The target is large ribosomal subunit protein uL6 from Pseudomonadota: MSRVANAPITVPSGVDVKVDGNLMVVKGKLGELSFGLHEAVKLDIGQDEIKVVWDENTKNAKAFAGTARASINNMVKGVSEGFVKKMLLVGVGYRAQVKGNLLTLSLGYSNPVEYTVPDGVTVELPSQTELHVKGSDKQKVGQVASEIRSFRPPEPYKGKGVRLADEYVARKEAKKK

The starting design is a 69-residue minibinder: SPYDEVIAIQANIIANINKYPSKRALKRDLRRLKRLAQRYKRETSDPLAKAWFQRQIDFINGRLARLDQ

Here is the predicted structure of the unmutated complex.
């Protein structure tokens, strides 16, 4: 049996990784996440690092190990430092308010848009026009950010709307008739 | 404008997403919005406008796929 390993993943202090059968559980100060490992993949869990190990002779095991490595990295980062999507409201009078899990957006419609933030995600407002979507689950944070953006995606002429802070918005000088 | 129309309809659908009586009713509204965005994409010759409408179509397709599992 020839076992091979990916480059080690650093595990910061305060993060605990356990495997029960094929279920990997990652705990940290920001929460707990879990991931189902393929049977061909094992973890070599050390004090400060994890190696993803597979049998080089097992069909497709390298690909499953790659997926596991990516998932471990995201979960370790998520439960230790978290994921943040920073978003901007661009437009005169556009503003955000949050109370508990209720996000209210004034986006130029007749009524404000109300959005209930799902469990595991927090929205913070450094200002009325900037919001930070935070959480330990990278995919969930991304999905919430995408939903918030969808209430008024940036349009190409004036650039008004809800955008990710690092999003490039192509703009064209308008020639509307 | 075509942008404001698509955006307003999308916002209304998403803001009321939990008030739909069924997945079928939600899918119907999403498909109607998709057809509108497709029409505006076809009608414009501006590449930036086409790309913008395509991004809205992609977003709608993603939601429809999640409803189908």
């Amino acid at each position: 049996m020839s076992r091979v390993a990916n480059a080690p993943i650093t595990v910061p202090s305060g993060v605990d990784v356990k495997v029960d059968g094929n279920l990997m559980v990652v705990k940290g100060k920001l929460g707990e996440l879990s991931f189902g490992l393929h049977e061909a993949v094992k973890l070599d869990i050390g004090q400060d690092e994890i190696k993803v190990v597979w049998d080089e002779n097992t069909k497709n095991a390298k690909a499953f190990a790659g997926t596991a490595r990516a998932s471990i990295n995201n979960m370790v980062k998520g439960v230790s430092e978290g994921f943040v999507k920073k978003m901007l409201l661009v437009g005169v009078g556009y503003r955000a308010q949050v109370k508990g899990n209720l996000l209210t957006l004034s986006l130029g419609y007749s009524n404000p848009v109300e959005y209930t933030v799902p469990d595991g995600v927090t929205v913070e407002l450094p200002s009325q026009t900037e919001l930070h979507v935070k959480g330990s689950d990278k995919q969930k944070v991304g999905q919430v950010a995408s939903e918030i953006r969808s209430f008024r995606p940036p349009e190409p002429y004036k650039g008004k709307g809800v955008r990710l802070a690092d999003e490039y918005v192509a703009r064209k000088e308008a020639k509307k008739k | 404008s075509p942008y404001d129309e698509v955006i307003a309809i999308q916002a209304n659908i998403i803001a009321n997403i939990n008030k739909y009586p069924s997945k079928r009713a939600l899918k119907r509204d999403l498909r109607r919005l998709k057809r509108l965005a497709q029409r505006y994409k076809r009608e414009t010759s501006d590449p930036l406008a086409k790309a913008w409408f395509q991004r809205q179509i992609d977003f709608i397709n993603g939601r429809l796929a999640r409803l189908d599992q």

The site centres on a target helix that includes Glu147, Arg149, Ser150 and Phe151, and on the proline-rich loop that follows it, from Arg152 to Tyr157. Target Tyr109 and the stretch from Ala170 to Lys172 also contribute. The binder meets this surface with its first and third helices and the loop leading into the third. All structures and binding outcomes described here come from computation rather than experiment.

## Design 1: Leu48Gln and Arg66Asn

Both mutations lie in the binder's third helix, where Leu48 rests against target Lys172 and Arg66 only grazes target Gln143. The pair is likely a setback, and the starting design remains the current lead. The variant has no reliable predicted binding mode. Losing a nonpolar contact at position 48 is a plausible cause, but the effects of the two mutations cannot be separated.

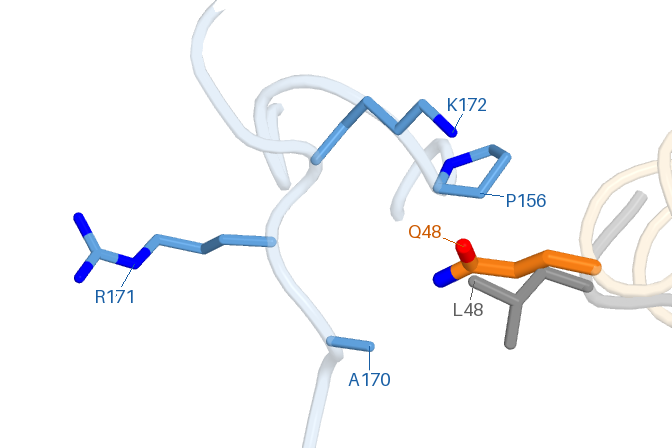
Leu48Gln, with the old side chain in gray, the new one in orange, and target Pro156, Ala170, Arg171 and Lys172 in blue. In every panel, a dashed line is a polar contact in that particular model; the text follows the consensus of the predictions, so the two can differ.

## Design 2: Arg55Glu

Arg55, in the binder's third helix, holds its positive charge close to that of target Arg149. With Arg55Glu, the binder likely ranks alongside the current lead, and the mutation is not carried forward. Glu55 forms a salt bridge with target Arg149, but binder Tyr3 and Asp46 both lose their hydrogen bonds to target Tyr157. The gain and the losses may cancel.

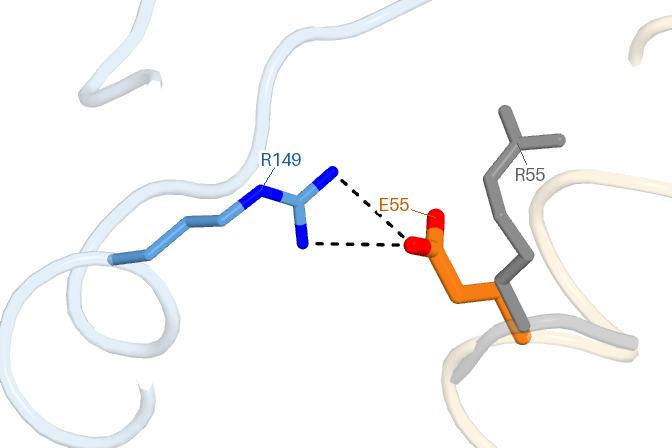
Arg55Glu beside target Arg149.

## Design 3: Gln10Asn

Gln10, in the binder's first helix, hydrogen bonds to the backbone of target Ser150. Relative to the current lead, Gln10Asn is likely detrimental to binding. The variant cannot be placed on the target with confidence. Asparagine keeps the amide but is one methylene shorter, so it may fail to reach the target backbone.

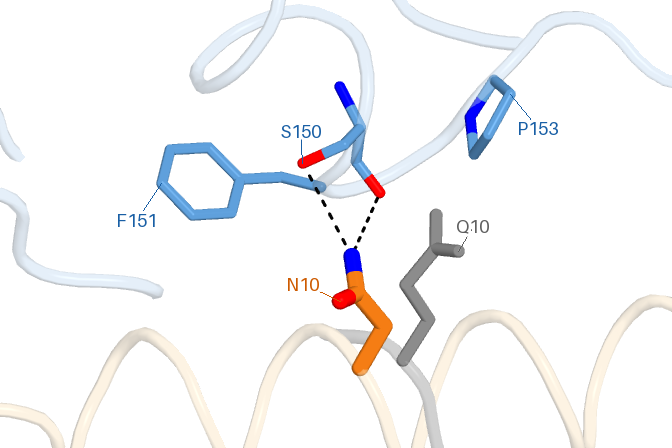
Gln10Asn with target Ser150, Phe151 and Pro153.

## Design 4: Tyr3Arg and Ala11Phe

In the binder's first helix, Tyr3 lies against target Pro156 and Tyr157 and hydrogen bonds to the latter, while Ala11 nestles against target Tyr109 and Phe151. According to the structural model, the two mutations together decrease binding. No dependable complex emerges. Arginine may be a poor substitute for an aromatic ring, or phenylalanine may overfill a space suited to alanine; either or both could be responsible.

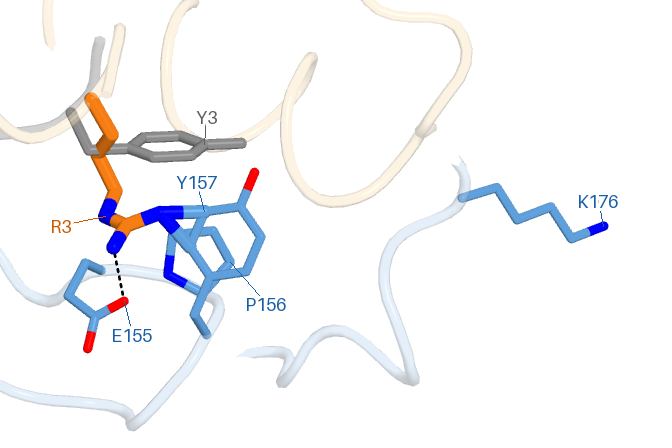
Tyr3Arg with target Glu155, Pro156, Tyr157 and Lys176.

## Design 5: Gln10Val

This mutation puts a small nonpolar residue in place of binder Gln10, the partner of the target Ser150 backbone. Predicted binding deteriorates versus the current lead, and the binder's placement becomes uncertain. A valine side chain cannot form hydrogen bonds, and its β-branched shape is less suited to a helix. Both properties may contribute.

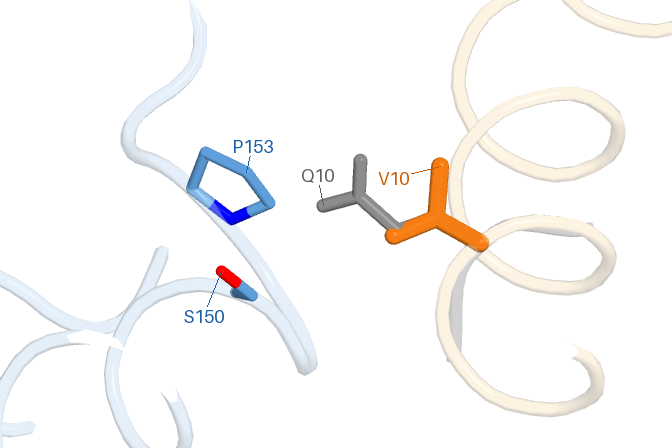
Gln10Val with target Ser150 and Pro153.

## Design 6: Gln10His

Here an imidazole ring replaces the amide that links binder Gln10 to target Ser150. Applied to this binder, Gln10His is predicted to be detrimental to binding. There is no trustworthy structure from which to read new contacts. Histidine can donate a hydrogen bond, but its rigid ring probably fits the position less well than glutamine does.

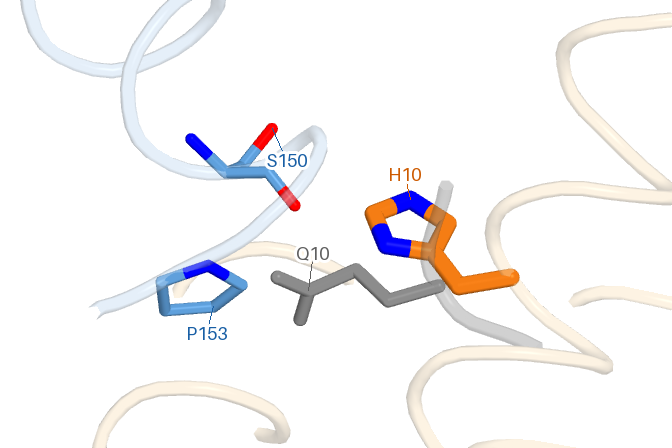
Gln10His with target Ser150 and Pro153.

## Design 7: Ile7Glu

Ile7, in the binder's first helix, sits among target Tyr109, Arg152 and Pro153. Ile7Glu is likely a step backward, so the starting design is still the current lead. The prediction settles on no clear arrangement. Although target Arg152 offers an opposite charge, pairing with it may not repay the cost of stripping water from a carboxylate beside tyrosine and proline rings.

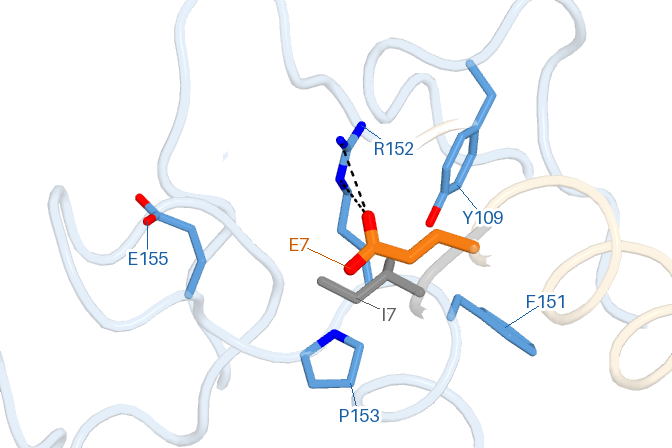
Ile7Glu with target Tyr109, Phe151, Arg152, Pro153 and Glu155.

## Design 8: Ile7Met and Asp46Tyr

Binder Ile7 touches target Tyr109, Arg152 and Pro153. Asp46, in the binder's loop, makes a hydrogen bond to target Tyr157 and a salt bridge with target Lys172. With both mutations, the binder likely ranks above the current lead, and this design takes its place.

Met7 stays against target Arg152 and Pro153, and its backbone hydrogen bonds to target Tyr109. Tyr46 lies against target Tyr157 and Lys172, and binder Leu48 gains a contact with target Arg171. An aromatic ring may serve this part of the site better than a charged group, and an unbranched residue at position 7 may let the helix settle differently. Neither mutation can be credited alone.

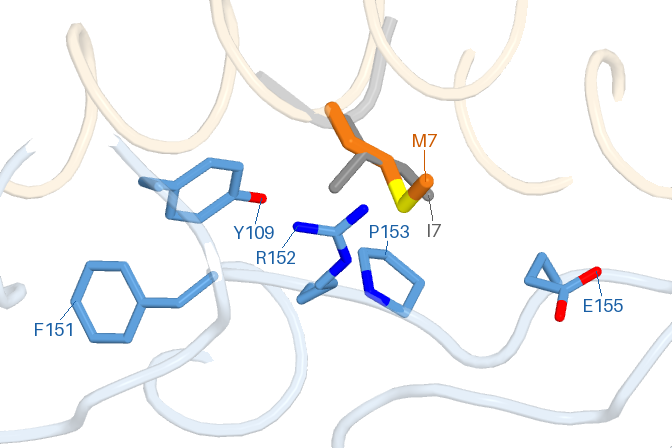
Ile7Met with target Tyr109, Phe151, Arg152, Pro153 and Glu155.

## Design 9: Trp52Val

Trp52, in the binder's third helix, hydrogen bonds to the backbone of target Pro154 and leans on target Pro156. In the structural model, Trp52Val decreases binding, and tryptophan is retained.

Valine still touches target Pro156 but cannot make the hydrogen bond, and binder Tyr3 loses its contacts with target Pro156 and Tyr157. Binder Met7, Ala15 and Leu48 gain contacts with target Tyr109, Phe151 and Tyr157, respectively. The binder appears to shift without recovering what the large indole ring provides.

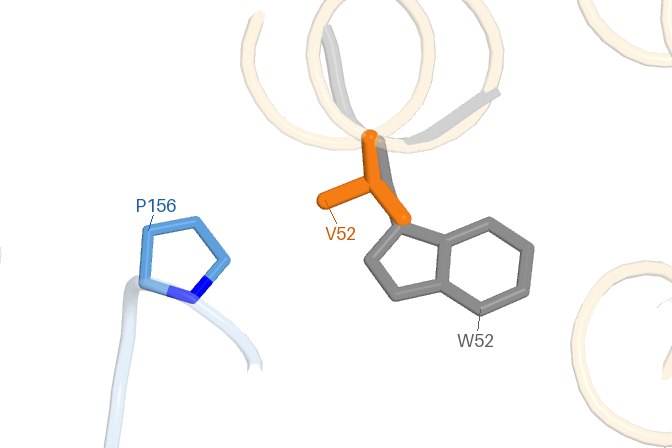
Trp52Val beside target Pro156, with the old binder superimposed on the new pose.

## Design 10: Arg55Glu

In the current lead, which carries Met7 and Tyr46, binder Arg55 still faces the like charge of target Arg149. With Arg55Glu, predicted binding improves, and the mutation joins the current lead.

Glu55 again forms a salt bridge with target Arg149, this time with no contacts lost elsewhere. That difference from design 2 probably allows the exchange of repulsion for attraction to count. The value of a mutation can thus depend on the sequence around it.

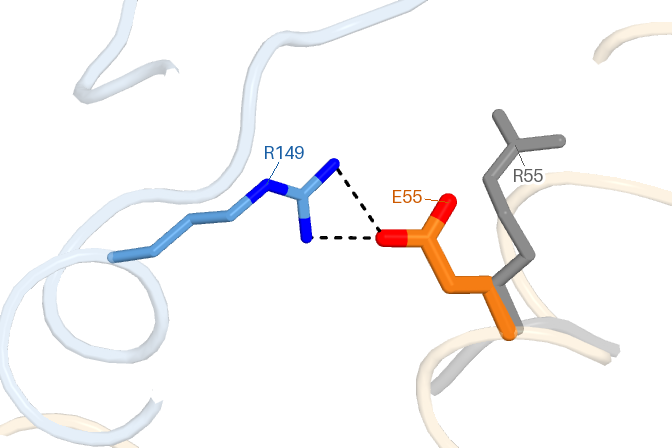
Arg55Glu next to target Arg149.

## Design 11: Gln56Leu

Gln56, in the binder's third helix, rests on target Pro153. Applied to this binder, Gln56Leu is predicted to be strongly detrimental, and no convincing complex results. Leucine might seem a natural partner for proline, so the original contact does not explain so large a loss.

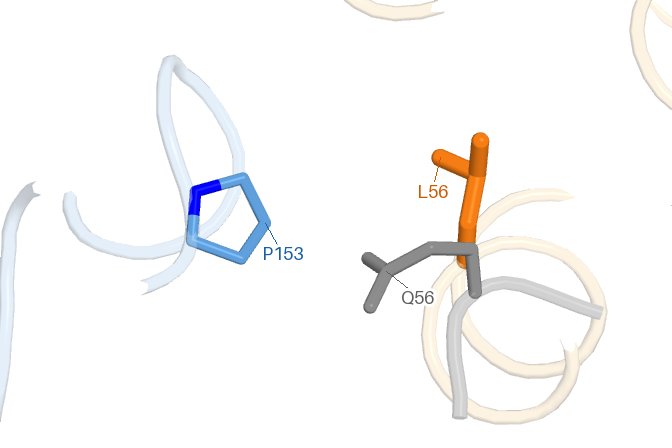
Gln56Leu beside target Pro153.

## Design 12: Met7Ser

Binder Met7 contacts target Arg152 and Pro153 while its backbone hydrogen bonds to target Tyr109. Met7Ser is likely an improvement, and the current lead now carries Ser7, Tyr46 and Glu55.

Serine keeps the backbone hydrogen bond and the contact with target Arg152, but no longer touches target Pro153. Binder Tyr3 gains a contact with target Glu155. Hydrophobic bulk seems unnecessary at position 7, where a small side chain may let the start of the helix fit the target loop more closely.

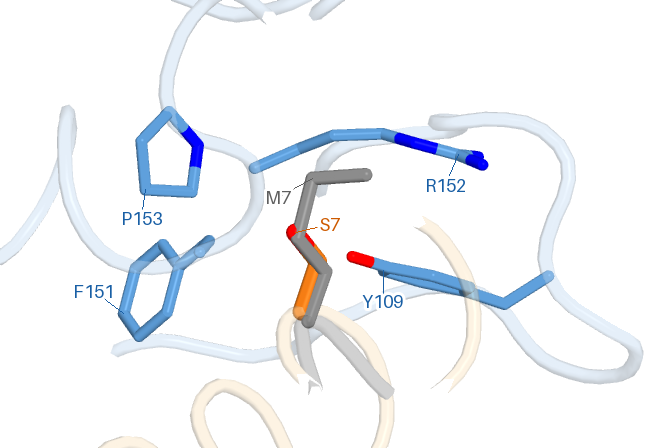
Met7Ser with target Tyr109, Phe151, Arg152 and Pro153.

## Design 13: Ala8Met

Ala8, in the binder's first helix, touches target Tyr109. With Ala8Met, the binder likely ranks level with the current lead, which keeps its alanine. Methionine contacts the same tyrosine, but binder Ala11 ceases to, suggesting that one contact is simply traded for another.

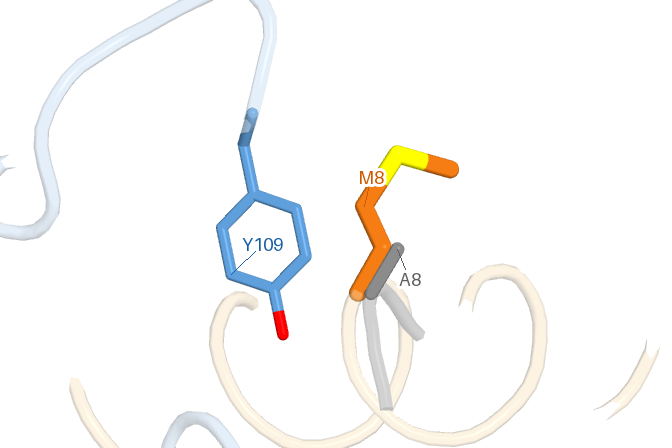
Ala8Met beside target Tyr109.

## Design 14: Gln10Lys

Binder Gln10, still hydrogen bonded to the backbone of target Ser150, gives way to a longer, positively charged residue. Relative to the current lead, Gln10Lys is likely very damaging to binding.

Lysine preserves the hydrogen bond, but binder Ser7, Ala15 and Gln56 lose their contacts with target Arg152, Phe151 and Pro153, respectively. The bond alone therefore appears insufficient. Glutamine's length and neutrality may allow it to form without disturbing the surrounding fit.

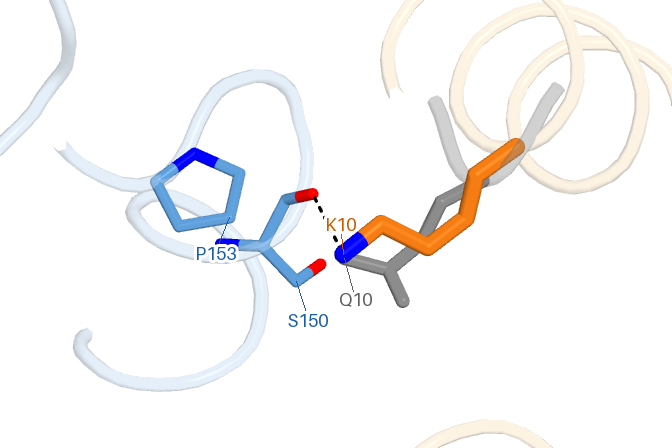
Gln10Lys with target Ser150 and Pro153.

## Design 15: Ser7Gln and Gln10Ile

Binder Ser7 touches target Arg152 and bonds through its backbone to target Tyr109, while binder Gln10 bonds to the target Ser150 backbone. According to the structural model, this pair of mutations sharply decreases binding, and neither is kept. The bound arrangement is unresolved. The other results at position 10 cast suspicion on isoleucine, although the larger residue at position 7 may also contribute.

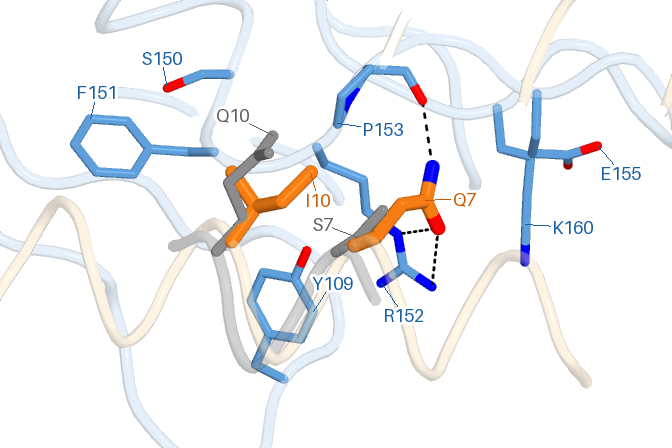
Ser7Gln and Gln10Ile with target Tyr109, Ser150, Phe151, Arg152, Pro153, Glu155 and Lys160.

## What the predictions favor

The best design overall is design 12: SPYDEVSAIQANIIANINKYPSKRALKRDLRRLKRLAQRYKRETSYPLAKAWFQEQIDFINGRLARLDQ

It differs from the start by Ile7Ser, Asp46Tyr and Arg55Glu, and is predicted to bind far better.

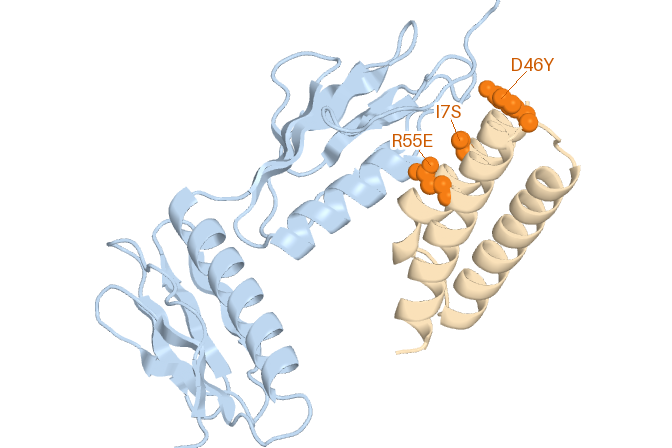
The whole final complex, with the target in pale blue, the binder in pale orange and the side chains that differ from the start as orange spheres.

On the binder's first helix, the predictions favor glutamine at position 10, bonded to the backbone of target Ser150, and a small, neutral serine at position 7. Binder Ala8, Ala11, Ile14 and Ala15 form a nonpolar face against target Tyr109 and Phe151, and the two designs that enlarge its alanines bring no predicted gain. Binder Tyr3 covers target Glu155 and Pro156.

In the binder's loop and third helix, the predictions favor tryptophan at position 52 and glutamine at position 56 against the target's proline-rich loop. Binder Tyr46 and Leu48 meet the region around target Lys172, with Tyr46 hydrogen bonding to the backbone of target Pro156 and Lys172, though neither position is tested alone. An acidic residue at position 55 suits target Arg149 when the other contacts hold. The best design also retains salt bridges from binder Asp4 and Arg63 to target Arg152 and Glu147, and binder Phe59 against target Ser150, all at positions never varied.

The predictions argue against replacing binder Gln10, even with another hydrogen bond donor, and against glutamate at position 7, valine at position 52 and leucine at position 56.